# Fitting a minibinder to a NUDIX domain surface

How does a small protein grip a surface that mixes oily side chains, charged groups and exposed backbone? Each kind of group needs a suitable partner to replace the water that binding pushes aside. That is the problem at this site on a NUDIX domain-containing protein from Actinomycetes, approached here by a 67-residue minibinder.

The target's sequence: MDPVSSIRNISVGLPIRSGHVLVLEGVDRVTGKAFHRAIGGGIEFGETAEVALRREFTEELGVTLGAVELLDVVENIFEYEGNPGHEIAHVFAVESAEIDAIPLGARLKVLDEGSPIRWVSIREATCPFYPAGVSNILDTLCKERSTEDDRTLDSDRSGSSGLPENDEVSLDRATK

The starting binder's sequence: MRKLSPEERAKYEKEYPRLSRESKALFEWIVENGGSDEVPIPAPELVRFLRSGDELLKEFIQELFSR

The predicted pose of the binder on its target:
């Protein structure tokens, strides 16, 4: 481990149900700003991104994931609680009957560090989603679920429609 | 989540001996910790209940979290 600086590869998953995403709640104690973080964690030596994703969901929630789909790989350079961070985030859509059964109003915590977890309405969220890039992915998925009504008033977001598989859809606008 | 009413608590205490292990664990946690947003439930505990707990409690648990 390189404590001075290192680039972390992480895997995170986006369970989505009824316009909500299951995420960790966080607060930067230096800036006081609240945020939502996708559930996941570091890829260990010798793991693929998918193996790490499944391990992290077992460790944090005690769940088994069904199908998973890599949506995007994003680079996130940031500061958190006064410390620099640099991550390569592998972002997956995830399916899990066990997660889908979690009530929308549930207030949970992970075992490891005790961070709160809850379903957050994608459209009504007032805090940013991390890693950076997740907000764009969620926006695209939310619009595609409502495209029949065009309720987002986005008349020409051409690249974000038509994802054929699960309830969730693939990547949207990349953060630059 | 909200606290159990006295009537709800009495109902589920009467049912308690017949509950699965997972339902018992969740019920005990709710009795100890309900009525406080500051004490979130450990995710694996809720997941174990949802996977293997008694169906009669699942609808009730949804109601507890809807407030």
């Amino acid at each position: 481990m390189d404590p001075v600086s290192s680039i972390r590869n992480i895997s995170v998953g986006l369970p989505i149900r009824s316009g909500h995403v299951l995420v960790l709640e966080g607060v930067d104690r230096v800036t006081g700003k609240a945020f939502h973080r996708a559930i996941g964690g570091g890829i260990e030596f010798g793991e693929t991104a998918e193996v790490a994703l499944r391990r992290e969901f077992t460790e944090e929630l005690g769940v088994t994931l069904g199908a998973v789909e890599l949506l995007d790989v994003v680079e996130n350079i940031f500061e958190y609680e006064g410390n620099p961070g640099h991550e390569i985030a592998h972002v997956f859509a995830v399916e899990s009957a066990e997660i889908d059964a979690i009530p929308l109003g549930a207030r949970l915590k992970v075992l490891d560090e005790g961070s709160p977890i809850r379903w957050v309405s994608i459209r009504e969220a007032t805090c940013p989603f991390y890693p950076a890039g997740v907000s764009n992915i969620l926006d695209t998925l939310c619009k595609e679920r409502s495209t029949e009504d065009d309720r987002t008033l986005d008349s020409d977001r051409s690249g974000s429609s038509g994802l054929p598989e699960n309830d969730e859809v693939s990547l949207d606008r990349a953060t630059k | 989540m909200r606290k159990l009413s006295p009537e709800e608590r009495a109902k589920y205490e009467k049912e308690y001996p017949r509950l699965s292990r997972e339902s018992k664990a969740l019920f005990e946690w709710i009795v100890e910790n309900g009525g406080s947003d500051e004490v979130p439930i450990p995710a694996p505990e809720l997941v174990r209940f949802l996977r293997s707990g008694d169906e009669l409690l699942k609808e009730f648990i949804q109601e507890l979290f809807s407030r």

All structures and binding outcomes here are computed, not measured. Each step applies one or more edits to the parent sequence, the best binder up to that point, and only a variant predicted to bind better replaces it.

## The binder loop beside target residues 107 to 109

The binder's I41 sits in a loop, where it forms backbone hydrogen bonds with target R107 and K109 and rests against target L108. Is I41V likely to hurt the interaction? Yes, binding is predicted to weaken. Valine is only one carbon smaller, but the variant has no reliable placement on the target, so there are no contacts to explain the loss.

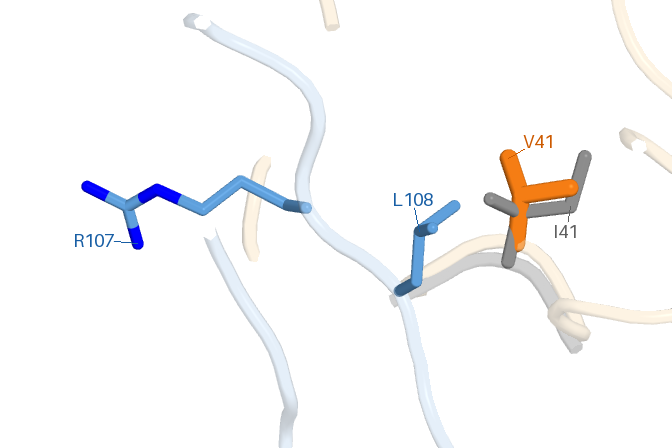
I41V, with the old side chain in gray, the new one in orange and target R107 and L108 in blue. These views use one predicted model apiece and draw its polar contacts as dashes; some don't hold up in repeat predictions, and the text doesn't count them.

P40E+I41V+L46F+F65S alters that loop and two helices. Binder P40 and I41 lie along target R107 to K109, L46 in helix 3 touches target L108, and F65 in helix 4 covers target P103, G105 and A106. Is this variant predicted to outperform the parent sequence? No, it underperforms, and its position on the target is uncertain. The blame cannot be assigned to any one edit.

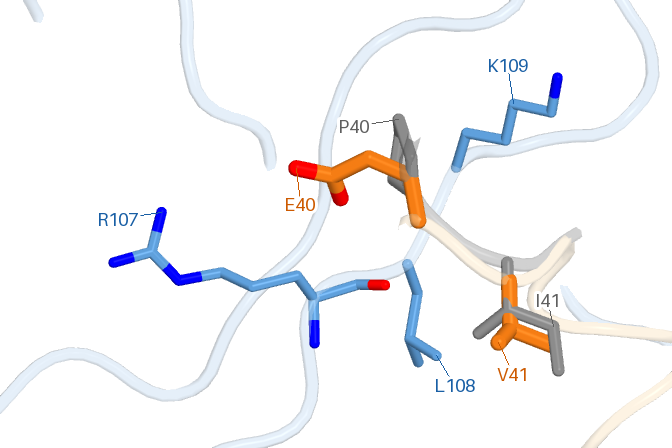
P40E and I41V near target R107, L108 and K109, with the variant laid onto the parent's pose.

True or false: P40E alone, replacing the proline against target R107, L108 and K109, strengthens predicted binding. False; it is essentially unchanged. Binder E40 forms salt bridges with target R107 and R118 and reaches target P116, but leaves target L108. The charge pairing may only just repay the loss of proline's rigidity and the cost of stripping water from a carboxylate.

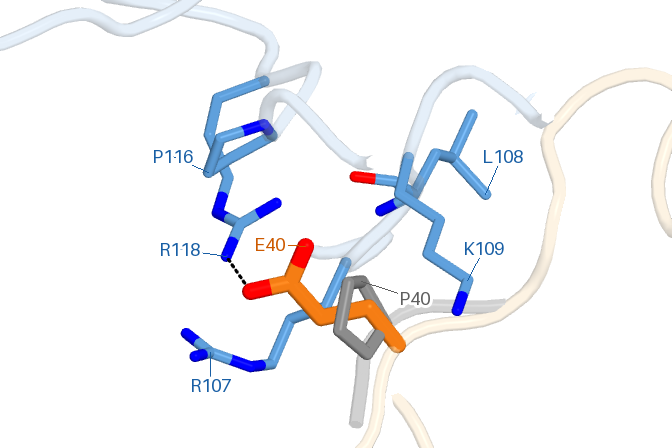
P40E among target R107, L108, K109, P116 and R118.

I41W+P42V+V47I+F65W replaces two loop residues lying along target R107 to K109, a helix 3 valine touching target V63 and E98, and the phenylalanine over target P103. Does it raise, lower or preserve modelled binding? It lowers it sharply, and no dependable complex emerges. The tryptophans may be too bulky, though neither is tested alone.

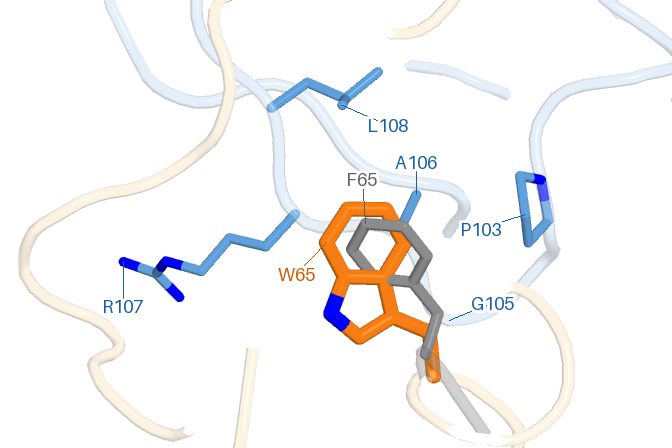
F65W beside target P103, G105, A106, R107 and L108.

The binder's loop residue V39 has no lasting contact with the target. Is V39A likely to strengthen binding? No, it is predicted to be neutral. Alanine also stays clear, which probably explains the tolerance. Elsewhere, binder D37 gains a salt bridge with target R107 and binder I61 meets target P103, without evident benefit.

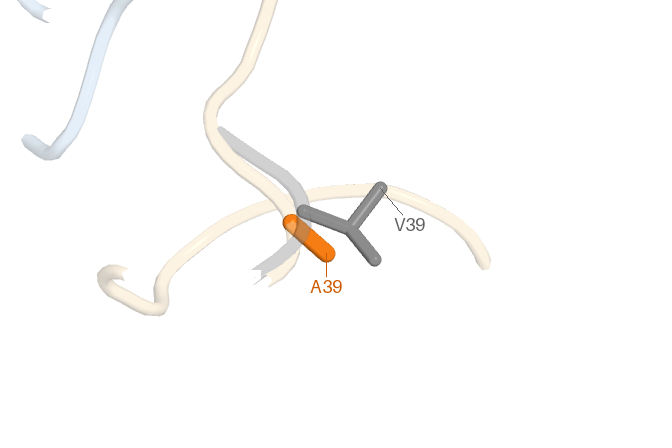
V39A, with no target residue close enough to be drawn.

In S36N+V39A+P40E+S66N, all the edits fall in loops, and only the old proline has steady partners, target R107 to K109. Should we expect the binder to improve? Yes, improvement is predicted, and this becomes the parent sequence. Binder E40 again pairs with target R107 and R118, A39 grazes target R107, and neither asparagine makes a steady contact. P40E and V39A are each neutral alone, so the gain presumably comes from the asparagines or from the combination.

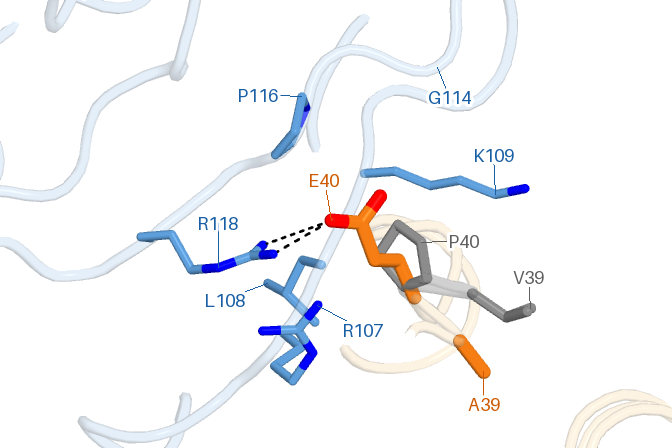
P40E and V39A near target R107, K109, P116 and R118.

## Helix 3 and the loop leading into it

Binder S52, in helix 3, has no steady partner on the target. Is S52E likely to hurt the interaction? No, it is predicted to help, and it joins the parent sequence. The glutamate finds no partner either, but binder Q62 and N66 gain hydrogen bonds to the backbone of target A101 and L104, while binder R51 loses one to target G62. The effect looks indirect, perhaps because glutamate favors a helix more than serine does.

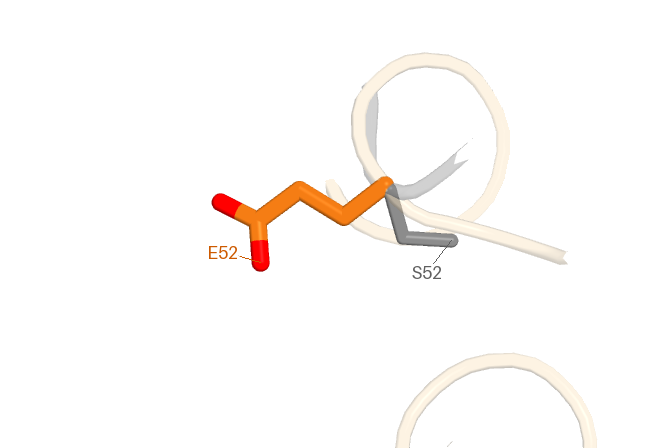
S52E, with no target residue near enough to show.

E40R+A43Y+L46V+N66F changes four contacting residues. Binder E40 pairs with target R107 and R118, A43 nestles against target L61 and L108, L46 also touches that L108, and N66 bonds to the backbone of target L104 and G105. Does the variant beat the parent sequence in predicted binding? No, it falls far behind, with no trustworthy pose. Arginine facing arginines and tyrosine crowding an alanine's space are both plausible causes.

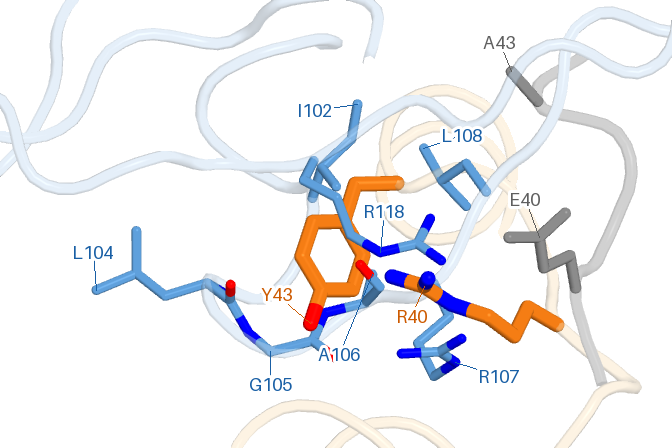
E40R and A43Y near target I102, R107, L108 and R118, with the variant laid onto the parent's pose.

In this parent sequence, binder I41 engages the target only through backbone hydrogen bonds to R107 and K109. True or false: I41G strengthens predicted binding. False; it becomes much weaker, and the binder cannot be placed with confidence. Glycine has the same backbone bonding groups, so the side chain probably helps hold the loop in shape to use them.

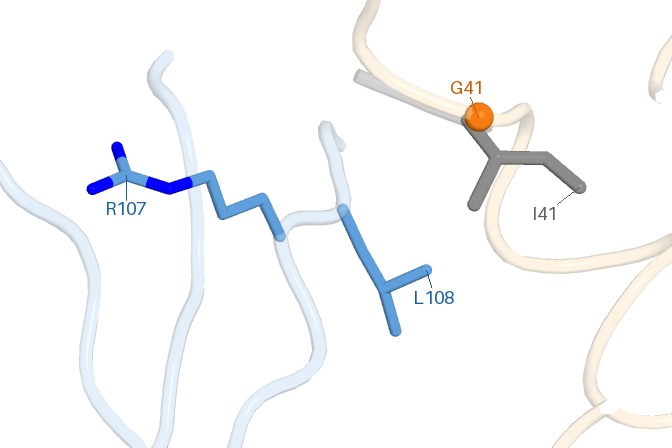
I41G beside target R107 and L108.

E38Q+I41M+A43I+L50F replaces binder E38, which forms a salt bridge with target R107, along with I41 and A43, which bond to the backbone of target K109, and L50, which leans on target A101 and I102. Does computed binding rise, fall or hold? It falls steeply, leaving no clear binding mode. Lost charge or crowding could contribute, but the effects cannot be separated.

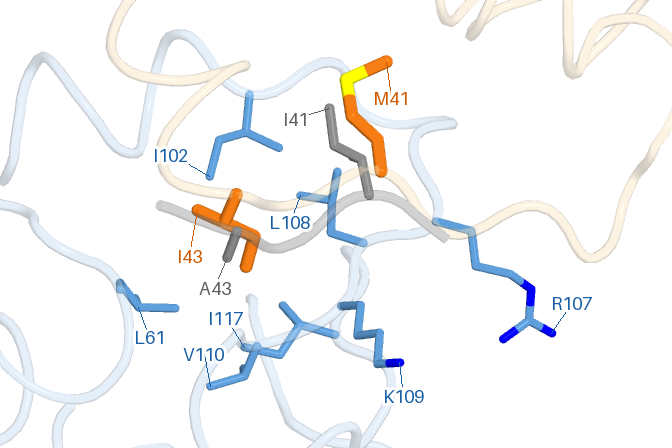
A43I and I41M among target L61, I102, R107, L108 and K109.

S20P+I41V pairs an edit in another binder loop, which has no steady target contact, with one at the residue bonded to target R107 and K109. Is it likely to strengthen binding? No, the prediction is weaker binding. V41 keeps the backbone bonds, but binder Q62 and N66 lose theirs to target A101 and L104. Either edit, or both, may shift how the binder sits.

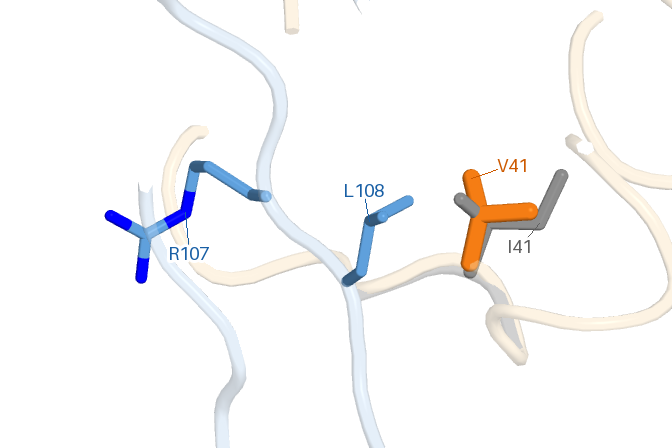
I41V next to target R107 and L108.

If we introduce only I41V into this parent sequence, at the same backbone link to target R107 and K109, should we expect improvement? No, expect no meaningful change. The link survives, and valine, branched near the backbone like isoleucine, seems adequate here although it falls short in the starting design. This suggests that the preceding loss involves S20P, whose proline may strain the binder's fold.

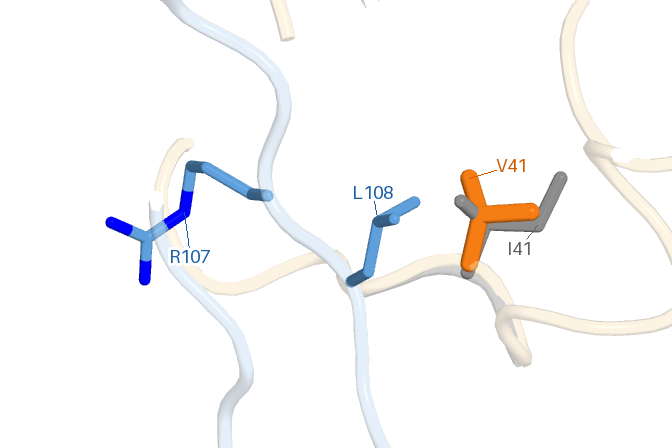
I41V with target R107 and L108.

## The helices and the edges of the contact patch

Binder F49 lies in helix 3 and makes no sustained contact with the target. Is F49A likely to hurt the interaction? Yes, predicted binding suffers. A49 is also out of contact, yet binder E38 loses its salt bridge to target R107 and binder N66 its bond to target L104. The aromatic ring may support the binder's own core and thereby position the residues that do touch.

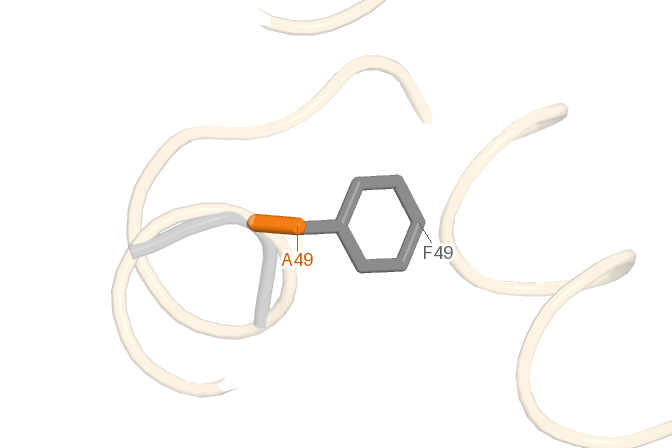
F49A, with no target residue within drawing range.

Binder P44, near the start of helix 3, rests on target L61. Is P44Y predicted to outperform the parent sequence? No, the two are on par. Tyrosine lies against target L111 instead, apparently trading one hydrophobic contact for another of similar worth.

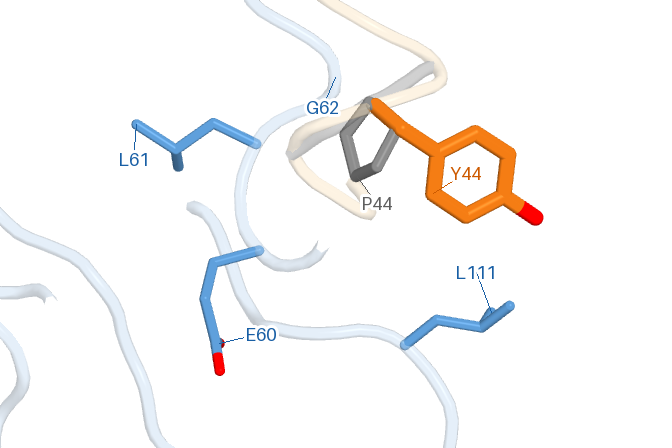
P44Y near target E60, L61, G62 and L111.

Binder E40 forms salt bridges with target R107 and R118 and touches target K109 and P116. True or false: E40H strengthens modelled binding. False; it weakens. Histidine keeps the packing and adds target L108, but the salt bridges vanish, as does the one from binder E38. A mostly uncharged histidine offers neither glutamate's attraction to the arginines nor proline's rigidity, which may explain the decline.

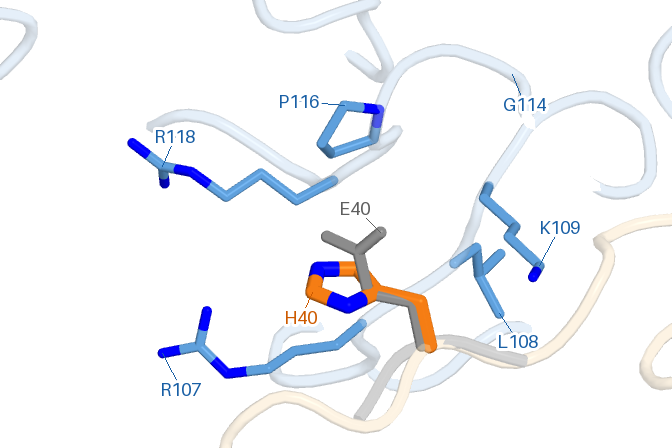
E40H among target R107, L108, K109, P116 and R118.

Binder E15, in helix 1, has no regular target partner. Does E15L raise, lower or preserve predicted binding? It preserves it. Leucine likewise stays off the interface, and changes elsewhere seem to cancel: binder R51 regains its hydrogen bond to target G62, for example, while binder E38 parts from target R107.

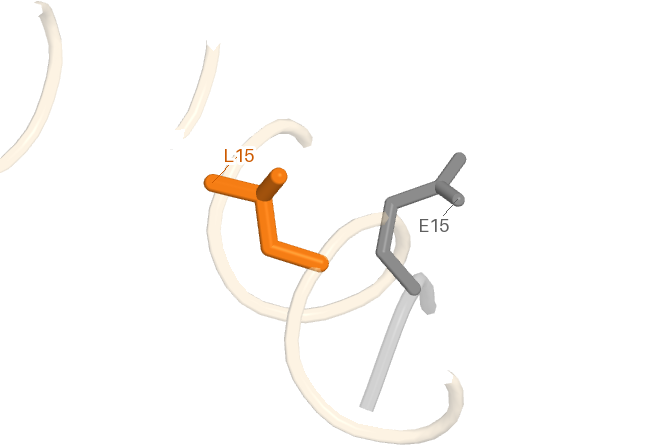
E15L, with the old binder laid onto the new pose and no target residue close enough to be drawn.

I41M+P44Q+R51Y+F65M spans the interface. Binder I41 bonds to target R107 and K109, P44 touches target L61, R51 forms a salt bridge with target E98, and F65 lies on target P103 and A106. Is stronger binding likely? No, it is predicted to be far weaker, and the complex has no convincing arrangement. Giving up a charge pair while reshaping several nonpolar side chains may be too much at once.

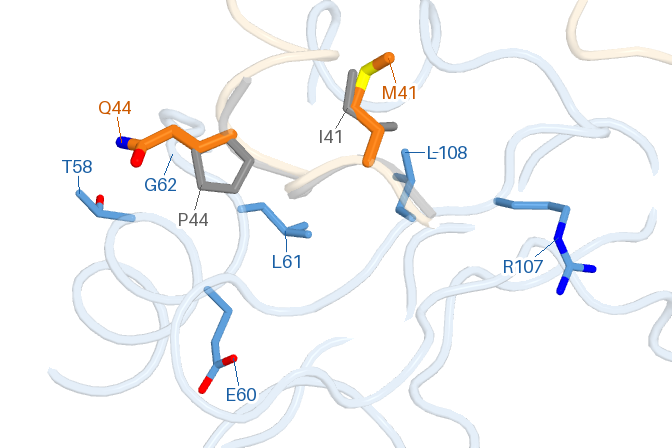
I41M and P44Q near target L61, G62, R107 and L108, with the variant laid onto the parent's pose.

I41V+E45L combines the loop position bonded to target R107 and K109 with a helix 3 glutamate that has no steady target contact. Should we expect the binder to improve? Yes, better binding is predicted, and both edits are kept. V41 retains its backbone bonds and touches target L108, binder P44 reaches target L111, and binder R51 bonds to target G62, though binder D37 and E38 release target R107. Since I41V alone is neutral in this parent sequence, E45L appears to make the difference, by itself or with the valine. L45 does not engage the target, so it may act by settling the helix.

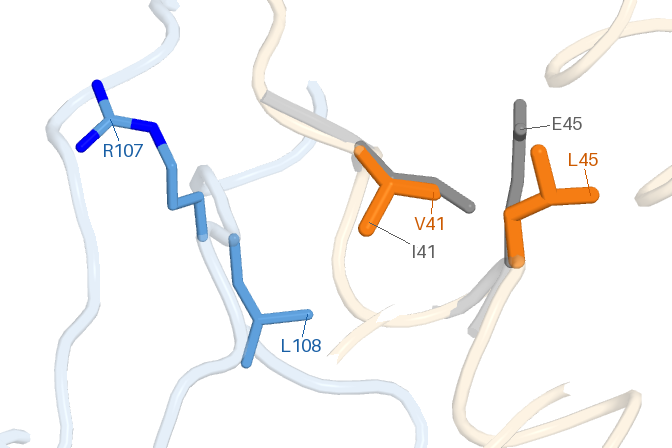
I41V and E45L with target R107 and L108.

## The interface as a whole

The best design overall carries S36N+V39A+P40E+I41V+E45L+S52E+S66N. It is predicted to bind far better than the starting design, and its interface is modelled with confidence.

Its sequence: MRKLSPEERAKYEKEYPRLSRESKALFEWIVENGGNDEAEVPAPLLVRFLREGDELLKEFIQELFNR

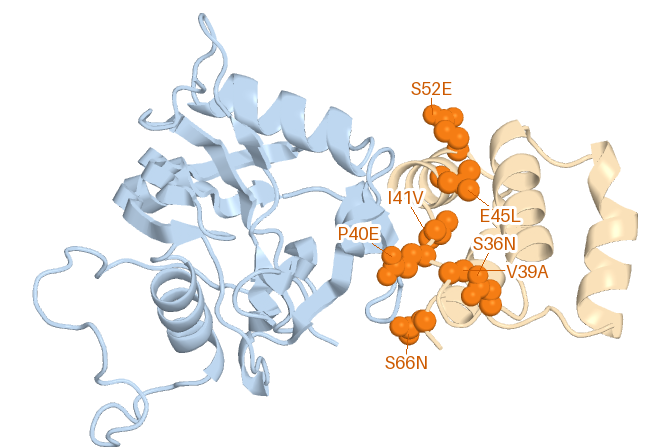
The whole final complex, with the target in pale blue, the binder in pale orange and side chains that differ from the start as orange spheres.

The predictions favor a binder whose backbone at positions 41 and 43 pairs with that of target R107 and K109. Position 41 suits isoleucine or, depending on the surrounding sequence, valine. Position 40 suits a glutamate facing target R107 and R118, although proline does about as well in the starting design.

Beside that loop, the favored design places binder A43, L46, V47 and L50 on the hydrophobic patch formed by target L61, V63, I102 and L108, and position 44 accepts proline or tyrosine. Binder R51 supplies a positive charge for target E98, while binder Q62, F65 and N66 hydrogen-bond to the target's backbone between A101 and A106. Most of these roles are read from the modelled contacts and are not tested singly. Away from direct contact, the predictions favor phenylalanine at binder position 49, glutamate at 52 and, alongside V41, leucine at 45.

They argue against glycine at binder position 41, histidine at 40 and alanine at 49, and probably proline at 20. They also disfavor changing many contact residues at once, especially in combinations that put larger or unbranched side chains at 41, or bulky ones at 43, where the two backbones meet.